Substitutions in a nanobody designed against a HicA family toxin

A surface that mixes exposed nonpolar groups with charged side chains poses a double problem: a binder has to cover the greasy parts without stripping water from charges that it cannot pair. The site here was of that kind, running from the end of a helix across neighbouring strands and loops. The target was a HicA family toxin of a type II toxin-antitoxin system from Alphaproteobacteria, and the binder was a nanobody (VHH) of 126 residues. Nothing was measured; the structures were predictions, and every binding outcome was inferred from them.

Target sequence: MADYRRDLIKILKASGCEFVRQANGSHELWQSPISGKRFVVQHDLRSRKSANNILKQAGIDEAF

Starting nanobody: QVQLVESGGGLVQAGGSLRLSCAVSGRTSSVQFVGWFRQAPGKEREFVAGIRWIDDKTYVADSAKGRFTISRDNAKNSVYLQMDSLKPEDTALYYCAAFADSDDDDDDSYRLTPYWGQGTQVTVSS

Predicted starting complex, target first:
């Protein structure tokens, strides 16, 4: 079973994305300088589709 | 502990070109991403173009695609924004920003700190 969280965070940081704050539960709020959007990064990120949706919200043109 | 100094702004006629420079100094080894942003009066600051430090992958905002090119000179720790086919709508204060890792690698694995320059004015007359 793939776990996308660690690899996703590496891409987000390399693209200038910033952690903003801990959200409800163990979810995190992040912000992208590229898209100007804030988005949620789930604690348990096992879905390729969910990881790719986060990259899309960040304006990052990569995919898993 | 990163410093940025923008230069190259000015007044130019529509259709003209300018080249902006961003000199990055200080803890440059911590830099992950450098971006150009702009803010026109009465508008929110918006992303223009950025470059990823590890592999030089670039991003350009839709409003600037085909007209603006971002590049860097690794030896000089400088980032450039070549702006061609300028329009009056490009009139804004242009900032460069560096997004850099913090000093504490155990405590701040997620954290980037943004460092901003003071900005350089670009004015495009019709």
């Amino acid at each position: 079973m793939a776990d996308y969280r660690r690899d996703l965070i590496k891409i987000l940081k390399a693209s200038g994305c910033e952690f903003v704050r801990q959200a409800n539960g163990s979810h995190e709020l992040w912000q992208s300088p590229i898209s100007g959007k804030r988005f949620v990064v789930q604690h348990d990120l096992r879905s390729r589709k969910s990881a790719n949706n986060i990259l899309k919200q960040a304006g990052i043109d990569e995919a898993f | 502990q990163v410093q940025l100094v923008e230069s190259g702004g000015g007044l130019v006629q529509a259709g003209g070109s300018l080249r902006l420079s961003c000199a990055v100094s200080g803890r440059t080894s911590s830099v992950q991403f450098v971006g150009w942003f702009r803010q026109a009066p009465g508008k929110e600051r918006e992303f223009v173009a950025g470059i990823r430090w590890i592999d030089d992958k670039t991003y350009v905002a839709d409003s600037a695609k085909g007209r603006f090119t971002i590049s860097r000179d690794n030896a000089k720790n400088s980032v450039y924004l070549q702006m061609d086919s300028l329009k009056p709508e490009d009139t804004a204060l242009y900032y460069c920003a560096a997004f850099a890792d913090s000093d504490d690698d155990d405590d701040d694995s997620y954290r980037l700190t943004p460092y901003w320059g003071q900005g350089t004015q670009v004015t495009v007359s019709s």

Residues were numbered sequentially along each chain, without an antibody scheme. At each step a script made substitutions in the current lead, meaning the best design up to that point, and the variant was compared with it.

Step 1 changed Arg52 to Tyr in the binder's CDR2, and the variant scored far below the starting design. The arginine had rested against target Ala14, hydrogen bonded to Ser15 and formed a salt bridge with Glu62. With tyrosine, the nanobody could not be placed reliably on the target. A neutral ring probably could not replace a long, positive side chain that linked the helix end to an acidic loop.

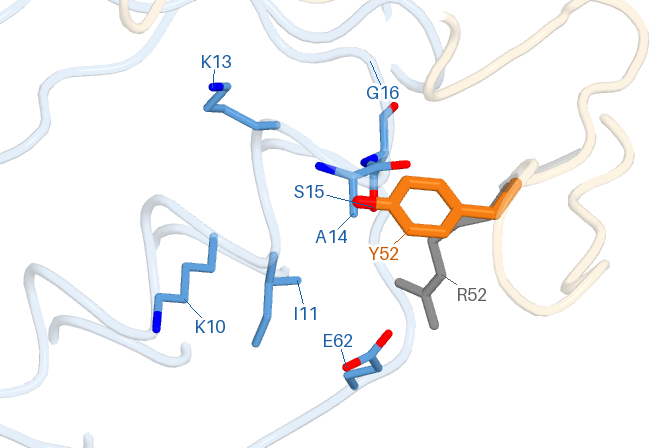
Arg52 to Tyr near target Ala14, Ser15 and Glu62, with the variant laid onto the earlier pose, the old side chain in gray, the new one in orange and target residues in blue. These views use one predicted model apiece and draw its polar contacts as dashes; the description keeps to bonds found in a majority of the models.

Step 2 combined Asp101 to Pro with Tyr110 to Asp, both in CDR3, and underperformed in silico. Proline gave up the aspartate's salt bridge to target Lys13. Tyr110 had hydrogen bonded to target Arg5 and lain against Ile9, Phe19 and Trp30, whereas Asp110 made only a backbone hydrogen bond to Lys13. Binder Ser109 lost its own backbone bond to that lysine, and binder Arg111 gained contact with target Phe19. The missing charge pair was a plausible cost, though the substitutions were not separated.

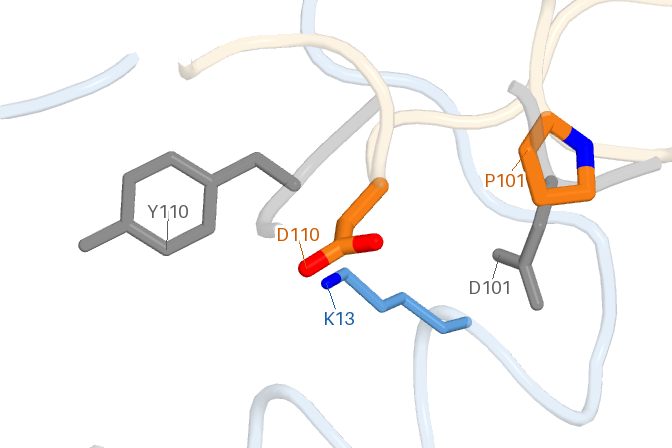
Tyr110 to Asp and Asp101 to Pro beside target Lys13, with the old binder laid onto the new pose.

In step 3, Tyr59 to Asp in CDR2 and Phe99 to Trp in CDR3 were together predicted to be very harmful. Tyr59 had covered target Ile34 and Ile60; aspartate kept only Ile34 and added a hydrogen bond to the backbone of Asp61. Tryptophan retained the phenylalanine's contacts with target Gly16 and Pro33 but not Glu18, which binder Pro114 also left. Binder Lys57 traded its salt bridge with Asp61 for a backbone hydrogen bond. A carboxylate may have been poorly suited to isoleucines beside an acidic loop, and the larger ring may also have contributed.

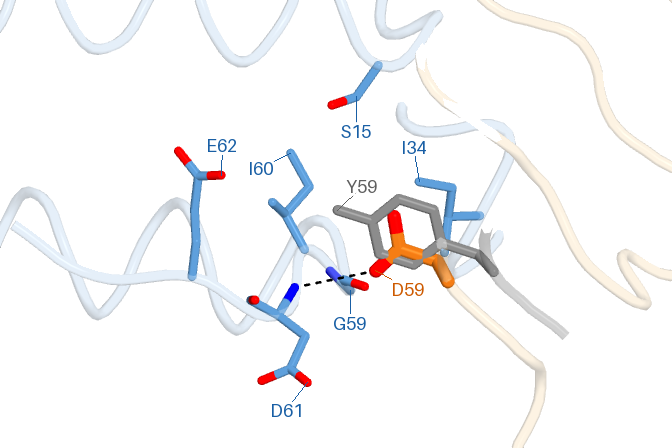
Tyr59 to Asp among target Ile34, Ile60, Asp61 and Glu62.

Step 4 paired Phe99 to Gly with Asp101 to Tyr, and predicted affinity was far lower. No dependable model of the complex emerged. The variant lacked both the ring that had lain over target Gly16, Glu18 and Pro33 and the charge that had paired with Lys13, so CDR3 had presumably lost much of its hold.

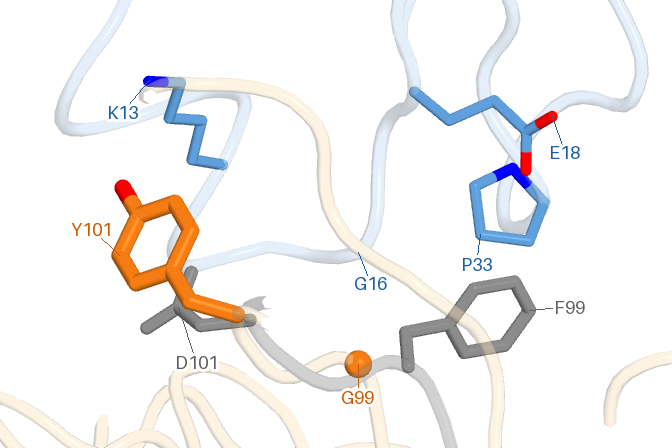
Phe99 to Gly and Asp101 to Tyr with target Lys13, Gly16, Glu18 and Pro33.

Step 5 introduced Phe99 to Tyr and Tyr110 to Lys. The variant outperformed the starting design in silico and became the current lead. Tyr99 touched target Gly16, Glu18 and Pro33 just as phenylalanine had, while Lys110 gave up the contacts with target Arg5, Ile9, Phe19 and Trp30 and found no stable partner. The contacts therefore did not explain the gain. Possibly the hydroxyl suited a partly polar patch, or the lysine offset the many aspartates in CDR3.

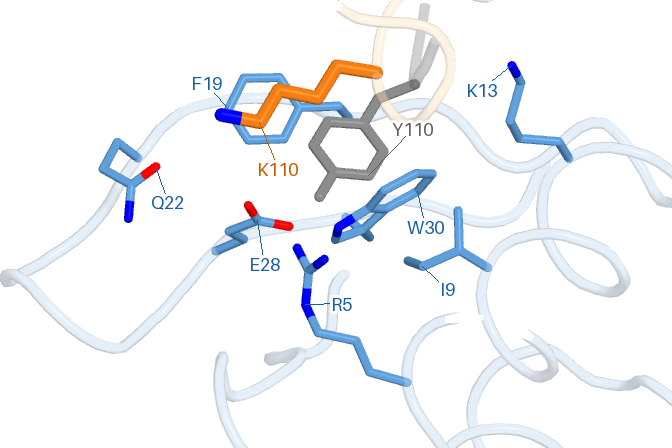
Tyr110 to Lys with target Arg5, Ile9, Lys13, Phe19 and Trp30.

Step 6 tried Tyr99 to Phe with Asp101 to Pro and scored far below the current lead. The ring at position 99 kept the same neighbours, but proline again removed the salt bridge to target Lys13. Proline also restricts the backbone and might have reshaped the loop. Any cost of losing the hydroxyl could not be separated from these effects.

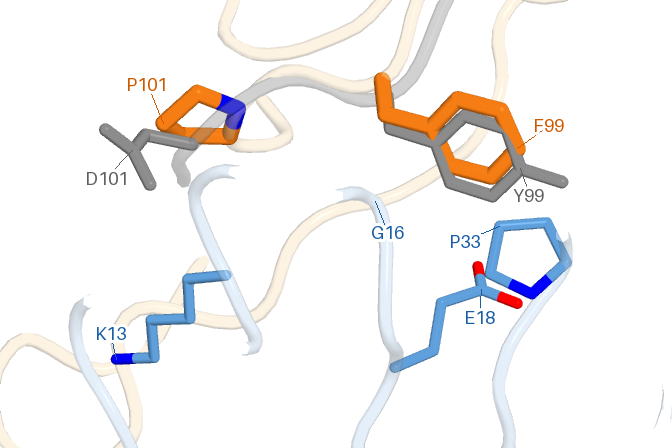
Tyr99 to Phe and Asp101 to Pro near target Lys13, Gly16, Glu18 and Pro33.

Step 7, Gln32 to Asn in CDR1, was predicted to be helpful and was carried forward. Both amides only grazed target Lys13 and Ala14. The visible difference lay elsewhere, in a new salt bridge from binder Asp108 to target Arg6. Shortening the side chain may have let the loops settle differently, but its own contacts offered no explanation.

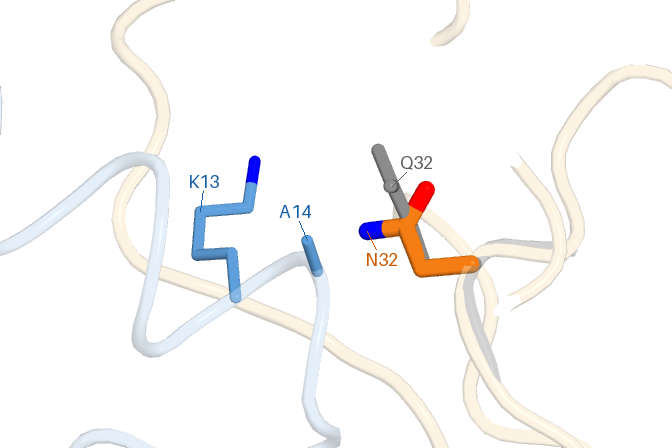
Gln32 to Asn next to target Lys13 and Ala14.

Step 8 changed Asn32 to Ile, and predicted affinity was lower. Isoleucine sat against target Lys13, which asparagine had merely brushed, so closer contact was no guarantee of improvement. A branched, nonpolar group may have suited this charged surface less than a small amide did.

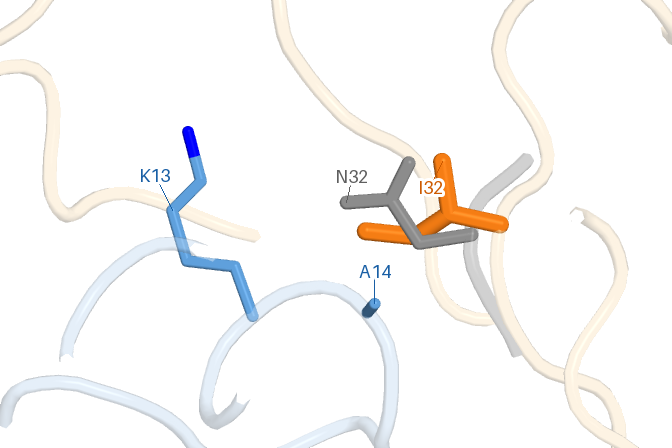
Asn32 to Ile next to target Lys13 and Ala14.

Step 9 brought Asp106 to Trp and Arg111 to Val into CDR3, a pair expected to hurt binding. Neither residue at position 106 engaged the target consistently. Arg111 lay against target Phe19 in the current lead; valine lost that contact, and the bridge from binder Asp108 to target Arg6 disappeared too. Valine was probably too short to reach the ring, although an exposed tryptophan could have carried its own cost.

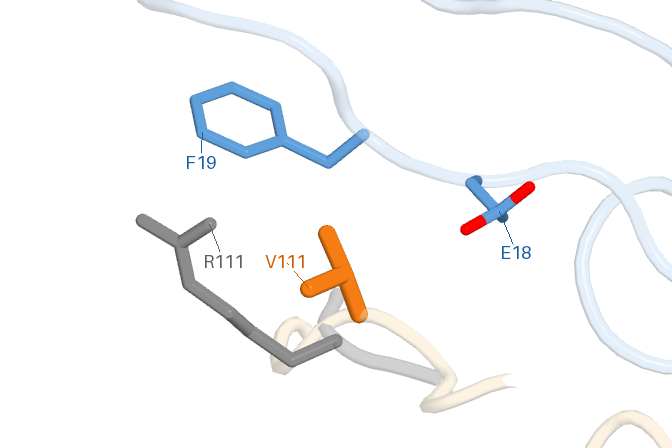
Arg111 to Val by target Glu18 and Phe19.

Step 10 made Asp55 to Asn in CDR2 and Pro114 to Asn in CDR3. This variant scored above the current lead and replaced it. Proline had simply touched target Glu18, whereas asparagine kept the contact and added a hydrogen bond, as an amide can with a carboxylate. Position 55 had no lasting target contact before or after, and the bridge from binder Asp108 to target Arg6 was lost, suggesting that it was dispensable. The new hydrogen bond was the most visible explanation, but removing a negative charge at position 55 might also have counted.

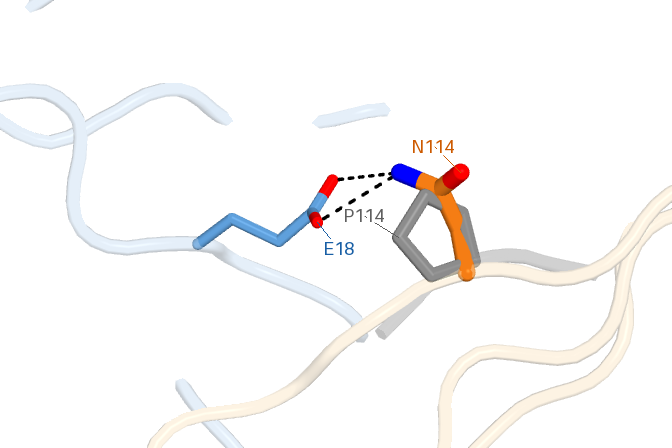
Pro114 to Asn beside target Glu18.

In step 11, Leu112 to Arg in CDR3 underperformed badly in silico. Leucine had nestled against target Lys13 and Gly16, while arginine lay against Glu18 instead. Binder Phe33 lost target Pro33 and binder Arg111 lost target Phe19, although binder Asn32 gained target Ala14. A compact nonpolar side chain at the helix end seemed to keep its neighbours seated, and a positive charge was probably unwelcome beside the lysine.

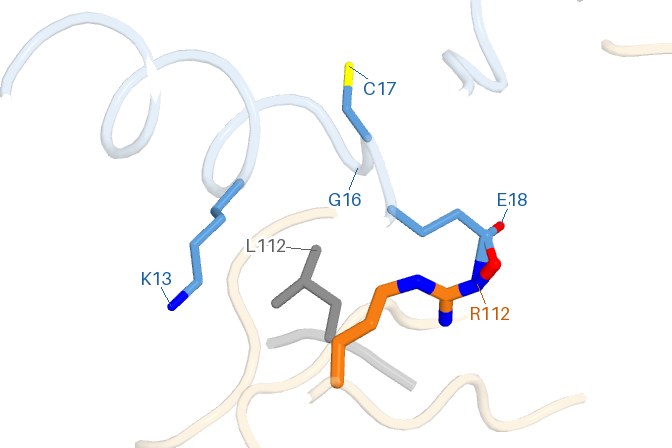
Leu112 to Arg with target Lys13, Gly16, Cys17 and Glu18.

Step 12 joined Tyr99 to Phe with Leu112 to Phe, and predicted affinity was much lower. Phe112 touched target Lys13, Cys17, Glu18 and Trp30 but no longer Gly16. Meanwhile binder residues 99 and 114 lost their packing against Glu18, and binder Phe33 and Arg111 parted from target Pro33 and Phe19 respectively. The resemblance to step 11 suggested that a larger residue at position 112 disturbed the surrounding fit, though the missing hydroxyl may have shared the blame.

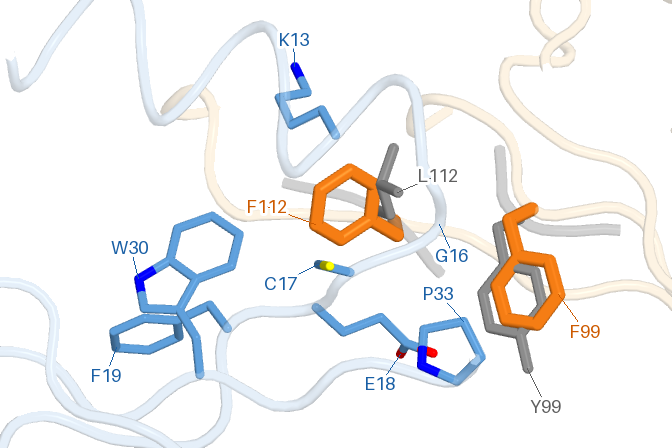
Leu112 to Phe and Tyr99 to Phe among target Lys13, Gly16, Cys17, Glu18, Trp30 and Pro33.

Step 13 consisted of Phe33 to Leu in CDR1 and Arg111 to Val, and was predicted to be severely harmful. Binder Phe33 had spanned target Ala14, Ser15, Gly16, Pro33 and Ile34, and Arg111 by then had a salt bridge to target Glu28 as well as its Phe19 contact. The variant yielded no trustworthy bound arrangement. Leucine likely lacked the flat face needed to cover this stretch, and valine could supply neither arginine's reach nor its charge.

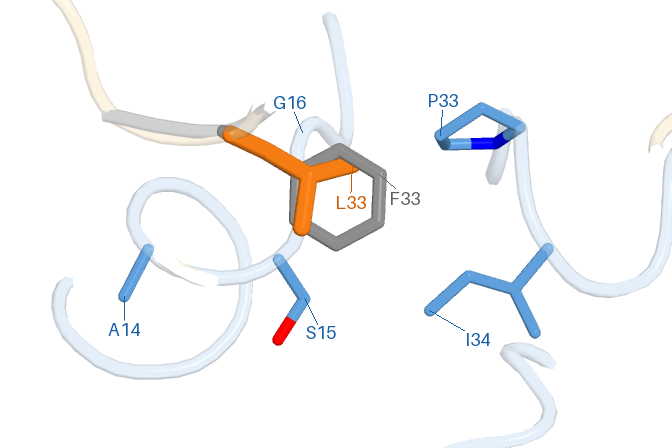
Phe33 to Leu over target Ala14, Ser15, Gly16, Pro33 and Ile34, with the variant laid onto the earlier pose.

Step 14, Asn32 to Trp with Leu112 to Thr, scored far below the current lead. Tryptophan added target Ala14 to the Lys13 contact that asparagine now made. Threonine kept Lys13 but lost Gly16, binder Phe33 and Tyr99 both came away from target Pro33, and binder Asn114 no longer packed against target Glu18. As with arginine and phenylalanine at position 112, leaving Gly16 went with losses nearby, although here the bulky tryptophan might also have been responsible.

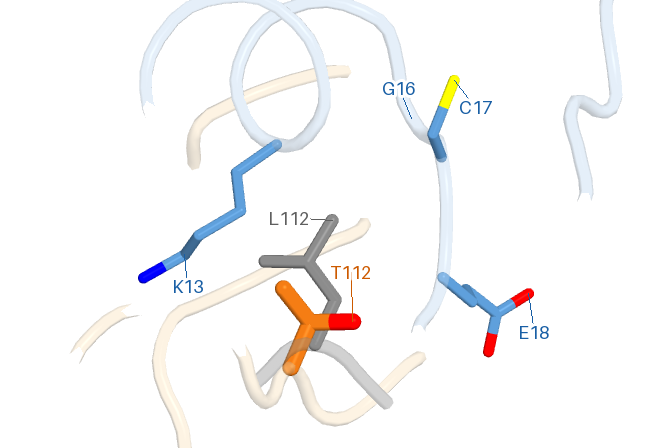
Leu112 to Thr with target Lys13, Gly16, Cys17 and Glu18.

Step 15 applied Tyr99 to Phe and Lys110 to Tyr, reversing step 5, and was expected to hurt binding greatly. In the current lead, Lys110 made a backbone hydrogen bond to target Lys13. Tyrosine instead lay against target Phe19, Glu28 and Trp30 and hydrogen bonded to Glu28, while position 99 kept its partners and binder Lys57 gained contact with target Glu62. These fuller contacts did not account for the drop, but the result agreed with step 5 in favouring Tyr99 and Lys110 as a pair.

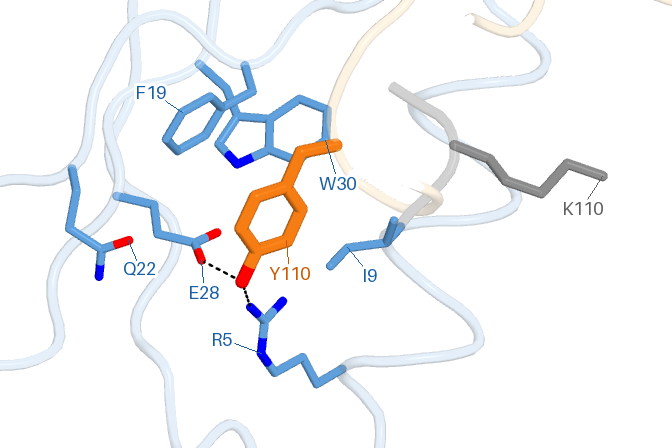
Lys110 to Tyr near target Phe19, Glu28 and Trp30, with the old binder laid onto the new pose.

Step 16 combined Arg52 to Tyr with Asp101 to Tyr and underperformed by a wide margin in silico. The charges that had paired with target Glu62 and Lys13 were both gone, and the complex could not be modelled with confidence. Arg52 to Tyr had done as much alone in step 1, so this added little about position 101.

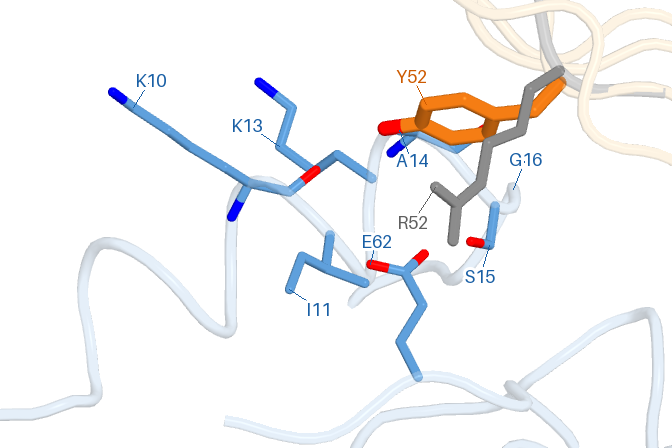
Arg52 to Tyr near target Ala14, Ser15 and Glu62, with the variant laid onto the earlier pose.

The best design overall was the one from step 10. It carried Gln32 to Asn, Asp55 to Asn, Phe99 to Tyr, Tyr110 to Lys and Pro114 to Asn, scored far above the starting nanobody, and had a confidently predicted interface.

Final nanobody: QVQLVESGGGLVQAGGSLRLSCAVSGRTSSVNFVGWFRQAPGKEREFVAGIRWINDKTYVADSAKGRFTISRDNAKNSVYLQMDSLKPEDTALYYCAAYADSDDDDDDSKRLTNYWGQGTQVTVSS

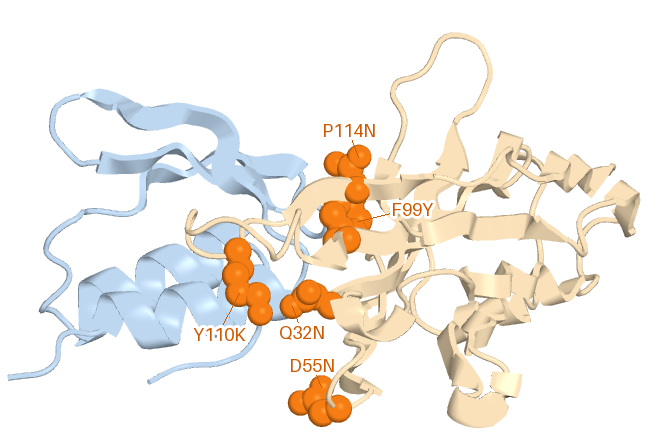
The whole final complex, with the target in pale blue, the binder in pale orange and the side chains that differ from the start as orange spheres.

Against this target, the predictions favoured an aromatic centre bordered by matched polar groups. Binder Phe33, Tyr59 and Tyr99, with framework Phe37 and Phe47, covered the target's helix end and its Pro33, Ile34 and Ile60, while Leu112 fitted against target Lys13 and Gly16. Around them, binder Arg52, Lys57, Asp101 and Arg111 paired with target Glu62, Asp61, Lys13 and Glu28 respectively. Single substitutions supported arginine at binder position 52, leucine at 112 and a small amide at 32. Tyr99 with Lys110, and Asn55 with the hydrogen bond donor Asn114, were favoured only as pairs.

The models argued against removing the charges at binder positions 52, 101 and 111, replacing the rings at 33, 59 and 99 with smaller groups, enlarging position 99 to tryptophan or putting a hydrophobic residue at 32, although much of that evidence came from paired substitutions. They also disfavoured every charged, larger or small polar replacement tried at 112. Extra contacts at one position did not raise predicted affinity when the central packing loosened around them.